The target is the UPF0235 protein EKK62_07120 from Actinomycetota.

Target sequence: MSLTLAVHVRPGGRRDAIDGTFDGALAVRVSAPPVDGRANEAVRRLLADAFGVARSAVTIVGGHGARRKRVEIDGDEAGLRARLAELADPAG

Starting nanobody: QVQLQESGGGLVQPGGSLRLSCIASGRTSSIYLVGWFRQVPGKERTFVSGITLDDGITYYVNSVKGRFTISRDRAKNTVYLQMNSLKPEDTAVYYCAALDDETDKRYWGQGTQVTVSS

A model of the two together, with the target as the first chain:
């Protein structure tokens, strides 16, 4: 079972972070350059930590070289979707 | 289709300076980053520096920080790499690259040789 989501990657300052939404995608900020797979690995790490899953459960399935990426997260889909809703709308 | 034209390479002594230019033409509306890679014979191209075209965020590998400066001229679709305090280990063919948001493609120029030698 898995959750598929869109992620929009923004250049970051000092820290990698999830930063709400952009154009229907979860906005993530990474400081790594978008070359040599480094930004993609930063995205996988950030999402794994945020969703409470192993990094191996997070796969970029599209948009490897683009800022808008499609990501698949293996796990309990209902729990993952609830967590996504929290991350997309950080109340207060 | 995007075409990239590099210029500014050459032979320089250690401690010297060069300024590389990369002019982009064609369908550039979905290009979000332009940058420089370099390649030593027998090795893969490695990232040197890049700049995002919408908000001007710059990236540098550690070995060039403080020595190289990337900048852009939006009106001319041109990105510059000012290379100061050049060292022999900076010797390589330098390639301009453009990263495309829509096609997931990376476009390359022809390369310009930089040689740092006494």
């Amino acid at each position: 079972m898995s959750l598929t989501l869109a992620v929009h990657v923004r250049p970051g300052g000092r820290r990698d972070a999830i930063d709400g939404t952009f154009d229907g995608a979860l906005a993530v900020r990474v400081s790594a350059p978008p070359v040599d797979g480094r930004a993609n690995e930063a995205v996988r790490r950030l999402l794994a930590d945020a969703f409470g899953v192993a990094r191996s459960a997070v796969t970029i399935v599209g948009g490897h070289g683009a800022r808008r990426k499609r990501v698949e997260i293996d796990g309990d889909e209902a729990g993952l979707r609830a967590r996504l809703a929290e991350l997309a709308d950080p109340a207060g | 289709q995007v075409q990239l034209q590099e210029s500014g390479g050459g032979l320089v002594q250690p401690g010297g300076s060069l300024r590389l230019s990369c002019i982009a033409s064609g369908r550039t509306s979905s290009i979000y980053l332009v940058g420089w890679f370099r390649q030593v014979p027998g090795k893969e191209r490695t990232f040197v520096s890049g700049i995002t075209l919408d908000d001007g965020i710059t990236y540098y590998v550690n070995s060039v920080k403080g020595r190289f400066t990337i900048s852009r001229d939006r009106a001319k679709n041109t990105v510059y790499l000012q290379m100061n305090s050049l060292k022999p280990e900076d010797t390589a063919v330098y390639y301009c690259a453009a990263l495309d948001d829509e096609t997931d493609k990376r476009y390359w120029g022809q390369g310009t040789q930089v040689t740092v030698s006494s």

All structures and outcomes here are computed rather than measured, so the predicted effects on binding may be mistaken.

Problem: The starting design has no reliable predicted pose, so its CDR2 residue Asp54 has no assignable contacts. What does D54G do?

Solution: The mutant is superior by the score and becomes the current lead. Gly54 makes no steady contact with the target, so contacts do not explain the gain. Removing a charge or freeing the backbone may help the loop settle.

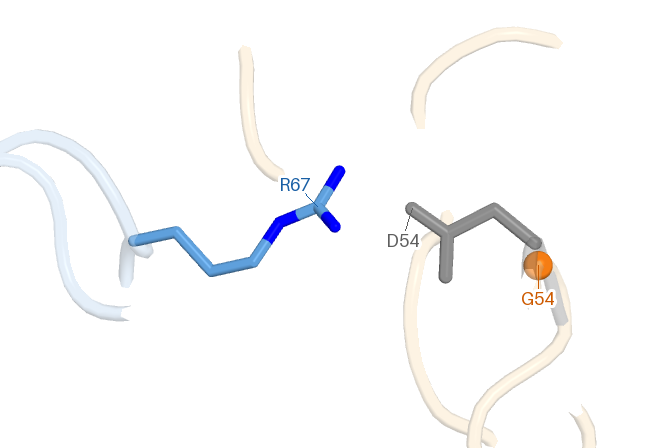
D54G is shown with target Arg67, with the old side chain in gray, the new residue in orange and the target in blue. In every panel, a dashed line is a polar contact in that particular model; some don't hold up in repeat predictions, and the text doesn't count them.

Problem: Leu99 in CDR3 rests against target Pro34. How does L99D fare?

Solution: It is far inferior by the score, and the lead stands. The mutant cannot be placed reliably on the target. A negative charge is probably costly beside the nonpolar proline ring, where it would shed water without finding a counter-charge.

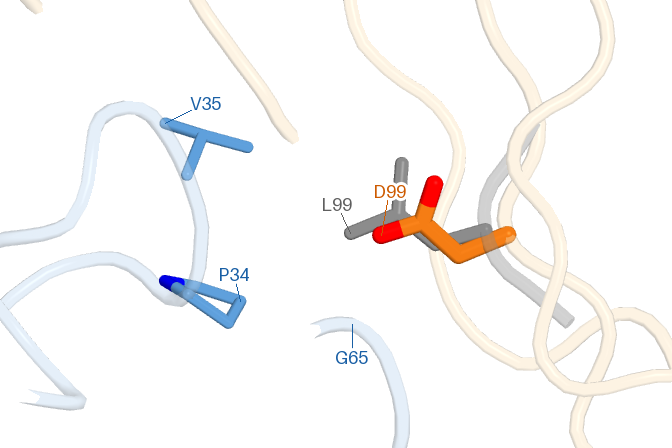
L99D is overlaid on the lead's pose with target Pro34, Val35 and Gly65.

Problem: Leu33 in CDR1 contacts target Pro34, Tyr59 in CDR2 lies against target Pro33 and Pro34, and Arg106 in CDR3 grazes target Pro34, Val35 and Asp36. What follows from L33Y, Y59L and R106F together?

Solution: By the score this mutant is far inferior, and it is dropped. No dependable pose emerges. Losing the aromatic ring against the two prolines may contribute, but the three effects cannot be separated.

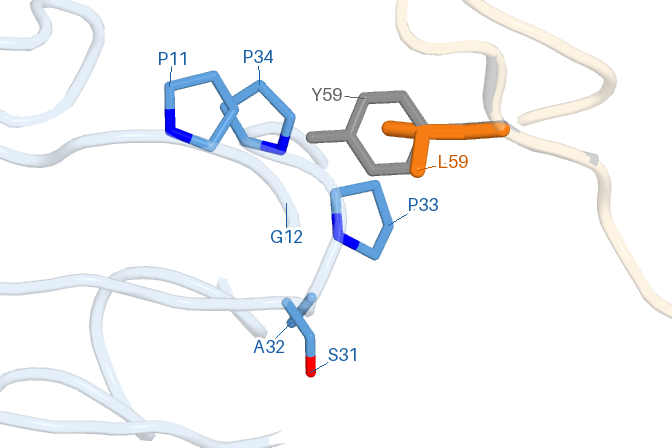
Y59L is overlaid on the lead's pose with target Pro11, Gly12 and Ser31 to Pro34.

Problem: Thr103 in CDR3 has no consistent contact with the target. What happens with T103I?

Solution: The replacement is inferior by the score and is not kept. The pose becomes uncertain, although no direct contact was at stake. Exchanging a small polar side chain for a larger nonpolar one might alter the shape of CDR3.

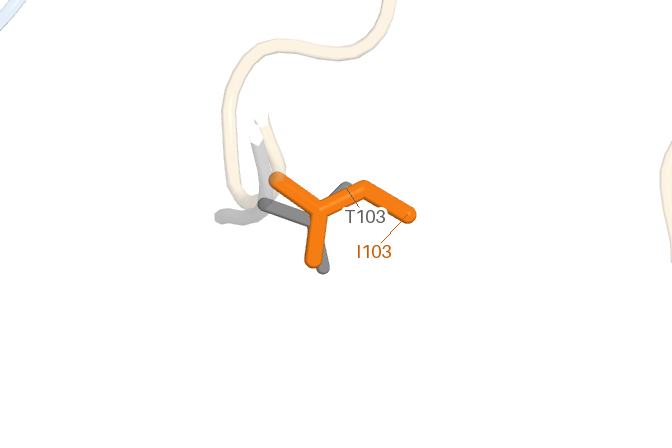
T103I is shown with no target residue near enough to draw.

Problem: Tyr32 in CDR1 touches target Pro34 and Arg67 and hydrogen-bonds to the backbone of target Gly65. How does Y32P compare with the current lead?

Solution: It comes out far inferior by the score and is discarded. No convincing complex is predicted. Proline lacks tyrosine's reach, cannot donate a hydrogen bond and restricts the backbone, so it probably removes a bridge between two target loops.

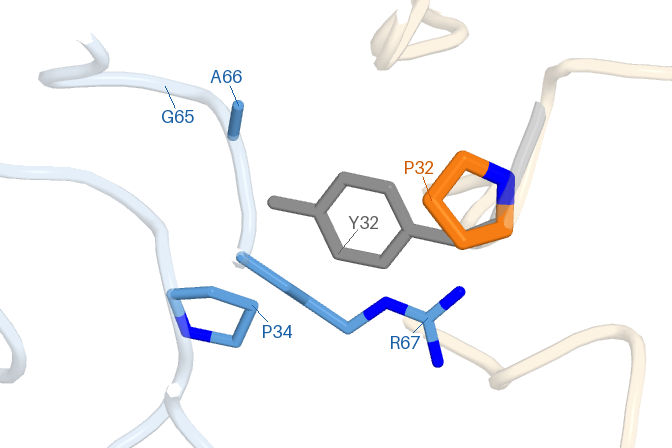
Y32P is overlaid on the lead's pose with target Pro34, Gly65, Ala66 and Arg67.

Problem: In CDR2, Ile57 contacts target Pro11 and Gly12, and Tyr59 contacts target Pro33 and Pro34. Leu99 in CDR3 meets the same Pro34. What do I57W, Y59W and L99N do together?

Solution: This mutant is far superior by the score, and all three replacements enter the current lead. Trp57 lies on target Gly12 and Gly13. Trp59 spans target Pro11, Gly12, Ala32, Pro33 and Pro34 and hydrogen-bonds to the backbone of target Ser31, while Asn99 only brushes target Gly65. Around target Pro34, binder Phe47 gains a contact, binder Tyr32 loses one, and binder Arg106 gains a hydrogen bond to the backbone.

Broad indole rings plausibly suit glycine and proline, which offer exposed backbone and nonpolar faces. Still, no single replacement can be given the credit.

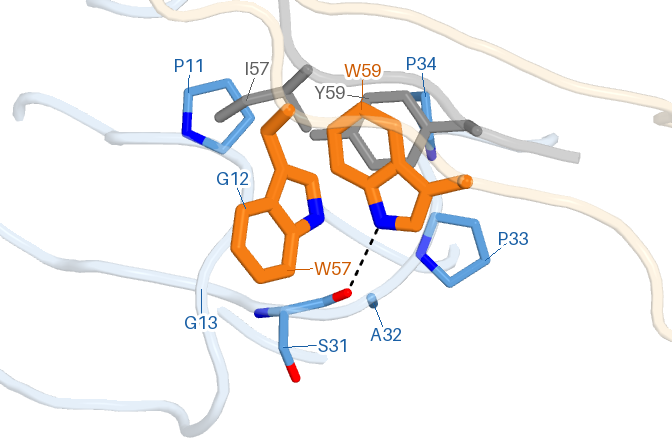
Y59W and I57W are shown with target Pro11 to Gly13 and Ser31 to Pro34.

Problem: Asp101 in CDR3 sits against target Arg67, forming a salt bridge with its side chain and a hydrogen bond to its backbone. What is the effect of D101W?

Solution: The result is far inferior by the score, so Asp101 stays. The mutant has no trustworthy pose. Tryptophan can stack on arginine, but here that apparently cannot replace a compact, charged hydrogen-bond acceptor.

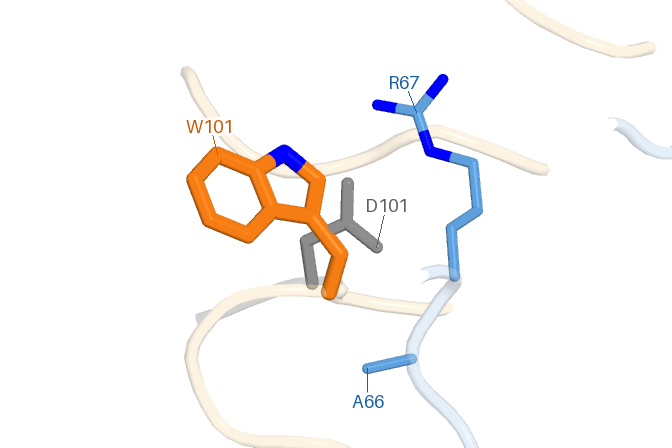
D101W is overlaid on the lead's pose with target Ala66 and Arg67.

Problem: Thr52 in CDR2 touches target Pro11, binder Trp59 covers the target loops carrying Pro11 and Pro34, and binder Asp101 pairs with target Arg67. How do T52V, W59I and D101E fare together?

Solution: They are far inferior by the score, and none is kept. The binder's position is no longer well defined. Isoleucine probably cannot cover both loops and lacks the indole's hydrogen-bond donor, though the lost hydroxyl at 52 or the longer acid at 101 could also be responsible.

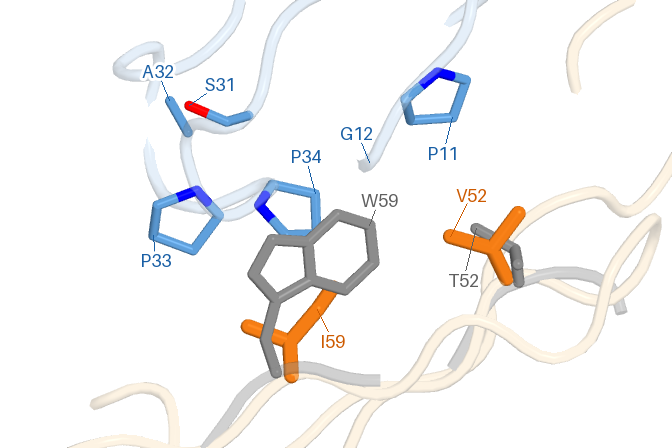
W59I and T52V are overlaid on the lead's pose with target Pro11, Gly12 and Ser31 to Pro34.

Problem: Binder Tyr32 now contacts target Pro11 and Arg67 and bonds to the backbone of target Gly65. Binder Thr52 also touches that Pro11, and binder Asp101 holds that Arg67. What comes of Y32L, T52S and D101P?

Solution: The combination is far inferior by the score and leaves the lead unchanged. It yields no reliable pose. Removing both the tyrosine and the acid likely undermines the hold on the target's Gly65 to Arg67 stretch, although the individual costs are unknown.

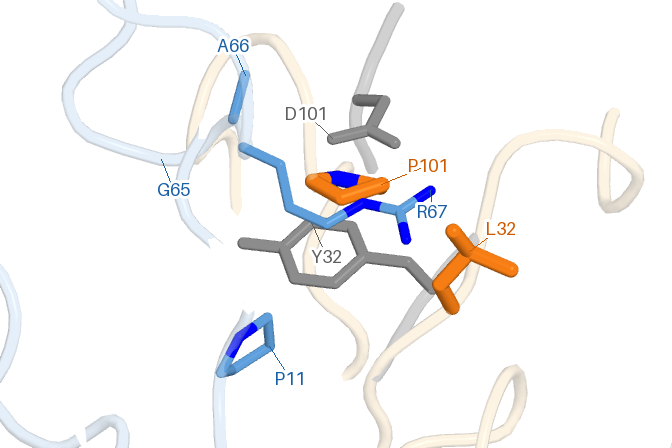
D101P and Y32L are overlaid on the lead's pose with target Pro11, Gly65, Ala66 and Arg67.

Problem: Binder Asp101 engages both the charge and the backbone of target Arg67. What does D101E do alone?

Solution: By the score it is far inferior, and the lead is retained. The prediction settles on no clear pose. Glutamate keeps the charge but adds a methylene group, which suggests that the site needs a carboxylate at aspartate's particular reach.

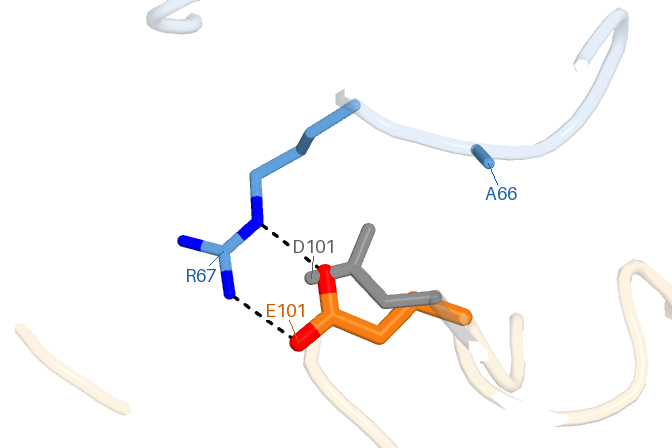
D101E is shown with target Ala66 and Arg67.

Problem: Asn99 in CDR3 makes only glancing contact with target Gly65. How does N99T turn out?

Solution: The mutant is far inferior by the score and is set aside. It has no dependable placement, which so faint a contact does not explain. Asparagine's amide may support the loop's shape, or threonine's branch near the backbone may fit poorly.

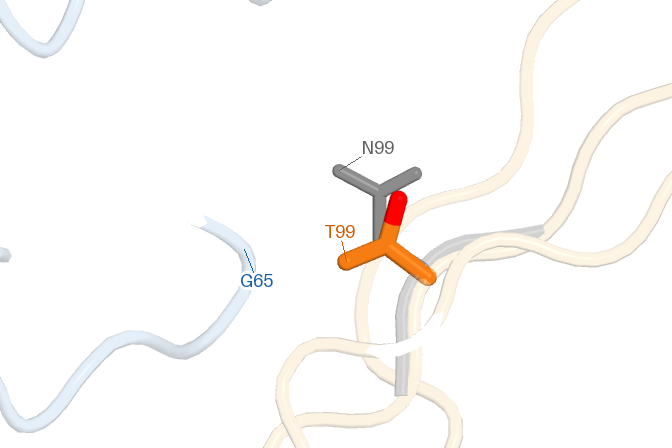
N99T is overlaid on the lead's pose with target Gly65.

Problem: Leu33 in CDR1 leans on target Pro34. What happens with L33F?

Solution: The mutant is far superior by the score and takes over as the current lead. Phe33 reaches both Pro34 and Val35 of the target. Binder Tyr32 regains its contact with that proline, and binder Asn99 now hydrogen-bonds to its backbone. Meanwhile binder Phe47 leaves target Pro34, and binder Thr52 loosens from target Pro11. The larger, flat ring probably fills this nonpolar patch better and helps seat its neighbors.

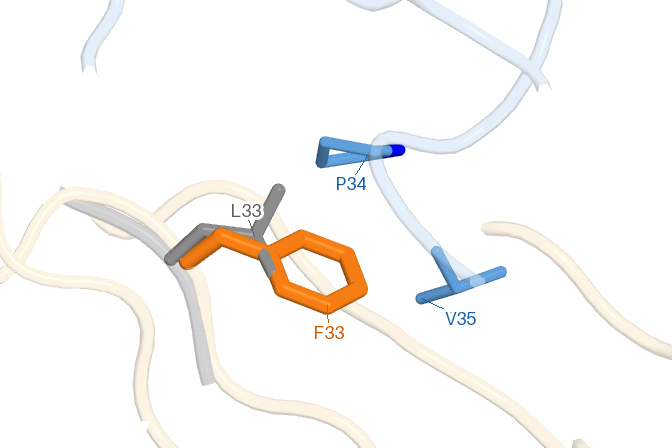
L33F is shown with target Pro34 and Val35.

Problem: Binder Phe33 covers target Pro34 and Val35, while binder Arg106 bonds to that proline's backbone and touches the valine. Binder Trp59 spans two target loops and bonds to the backbone of target Ser31. What do F33L, W59F and R106M do?

Solution: Together they are far inferior by the score and are not carried forward. Leu33 reaches only target Pro34. Phe59 keeps tryptophan's packing partners and Met106 still touches target Val35, but both positions lose their hydrogen bonds. Binder Tyr32 leaves target Pro34 as binder Thr52 returns to target Pro11. Undoing L33F likely accounts for some of the decline, and the missing bonds may add to it.

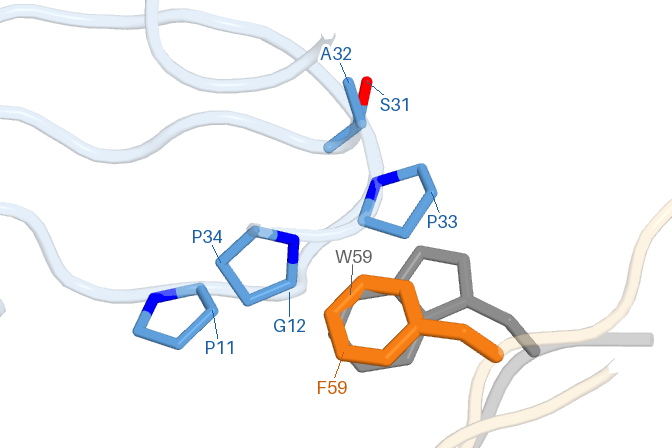
W59F is shown with target Pro11, Gly12 and Ser31 to Pro34.

Problem: Asp104 in CDR3 lies against target Gly63, Gly65 and Ala66 and hydrogen-bonds to the target backbone from His64 to Ala66. Binder Tyr32 touches target Pro34 and Arg67 and bonds to target Gly65, while binder Thr52 grazes target Pro11. How do Y32F, T52P and D104T fare?

Solution: The mutant proves far inferior by the score, so the lead holds. Thr104 retains only a contact with target Ala66. Phe32 touches target Pro34, Ala66 and Arg67 without the hydrogen bond, and Pro52 skims target Pro11. Binder Trp57 gains a contact with target Arg14 and a backbone-to-backbone bond with target Gly12. These gains seem unable to offset the bonds lost along the target's Gly65 loop, though no replacement is isolated.

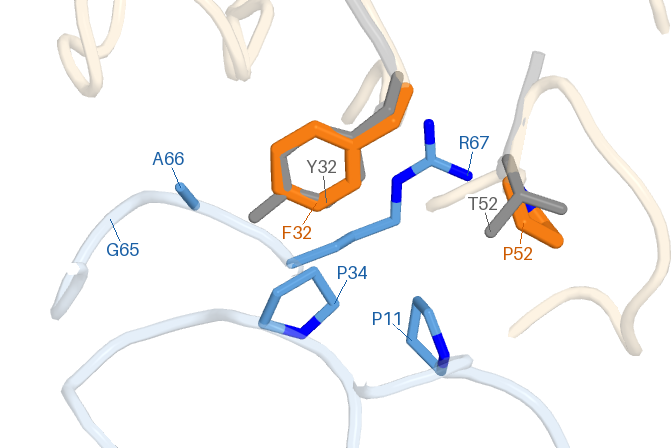
Y32F and T52P are shown with target Pro11, Pro34 and Gly65 to Arg67.

Problem: Binder Trp59 bridges the target's Pro11 and Pro34 loops, binder Asp101 pairs with target Arg67, and binder Arg106 engages target Pro34 and Val35. What results from W59I, D101N and R106I?

Solution: This set is far inferior by the score and is rejected. No credible pose remains. The indole, the negative charge and arginine's hydrogen-bond donors all disappear, and any of these losses could matter.

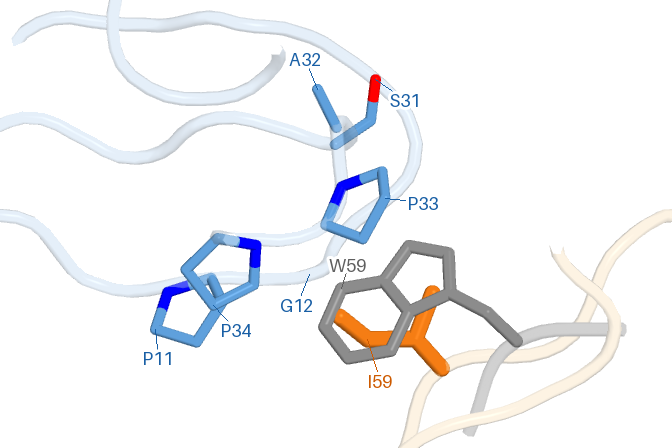
W59I is shown with target Pro11, Gly12 and Ser31 to Pro34.

Problem: The ring of binder Phe33 rests on target Pro34 and Val35. What does F33G do?

Solution: Glycine is far inferior by the score, and Phe33 stays. Gly33 hardly reaches either residue. Binder Asn99 picks up target Val35, the hydrogen bond from binder Arg106 moves from the backbone of target Pro34 to that of Val35, and binder Asp104 loses its packing against target Gly65. Removing the ring probably leaves a gap that these adjustments cannot fill.

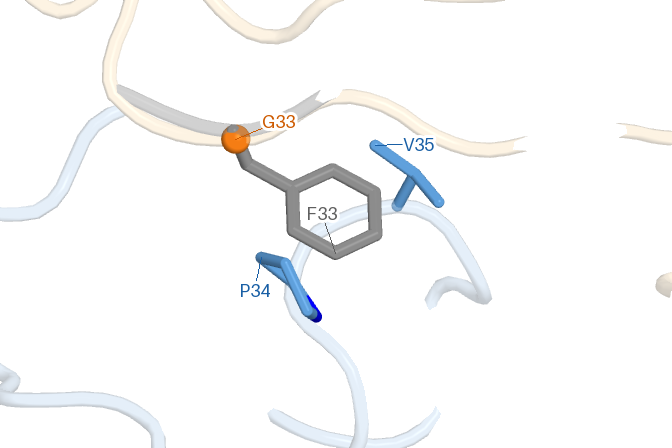
F33G is shown with target Pro34 and Val35.

Problem: Binder Tyr32 links target Pro34, Gly65 and Arg67. Binder Thr52 lightly touches target Pro11, and Asp100 in CDR3 brushes target Gly65. How do Y32M, T52I and D100E compare with the current lead?

Solution: By the score the mutant is far inferior, and it is not adopted. Met32, Ile52 and Glu100 only graze target Pro34, Pro11 and Gly65, respectively. The pose shifts, binder Asp101 loses its packing and backbone bond with target Arg67, and binder Asp104 leaves target Gly63. Loss of the tyrosine bridge is a plausible cause, but the other replacements may contribute.

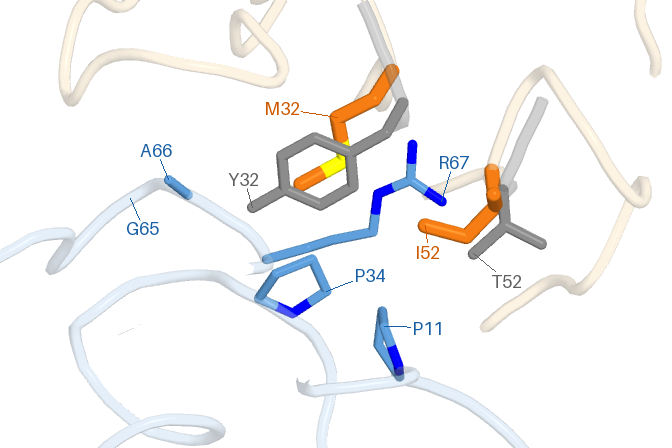
Y32M and T52I are shown with target Pro11, Pro34 and Gly65 to Arg67.

The best design overall carries L33F, D54G, I57W, Y59W and L99N. It is far superior to the start by the score, and its interface is predicted with confidence.

Final sequence: QVQLQESGGGLVQPGGSLRLSCIASGRTSSIYFVGWFRQVPGKERTFVSGITLGDGWTWYVNSVKGRFTISRDRAKNTVYLQMNSLKPEDTAVYYCAANDDETDKRYWGQGTQVTVSS

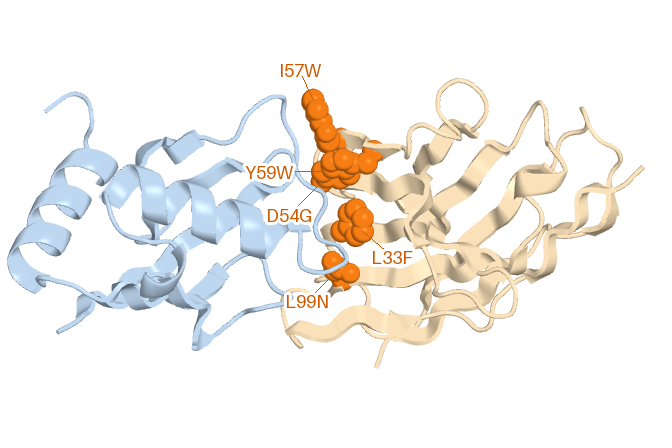
The whole final complex is shown with the target in pale blue, the binder in pale orange and the side chains that differ from the start as orange spheres.

The predictions favor a binder that lays aromatic rings over the target's proline- and glycine-rich loops. Phenylalanine at 33 does better than leucine or glycine on target Pro34 and Val35, a valine also contacted by framework Phe37 and Phe47. Tryptophans at 57 and 59 extend the coverage to the target's Gly12 loop, although their benefit is seen only together with Asn99. Glycine is preferred to aspartate at 54 despite making no steady contact.

They also favor precisely placed polar groups: Asp101 for target Arg67, Tyr32 and Asp104 for the backbone around target Gly65, and Asn99 and Arg106 for the backbone of target Pro34. Single replacements support positions 32, 99 and 101, whereas the case for 104 and 106 rests on contacts and combined mutants. The predictions argue against shrinking the aromatic side chains, removing hydrogen-bond partners for the target backbone, putting aspartate or threonine at 99 or isoleucine at 103, and lengthening the acid at 101.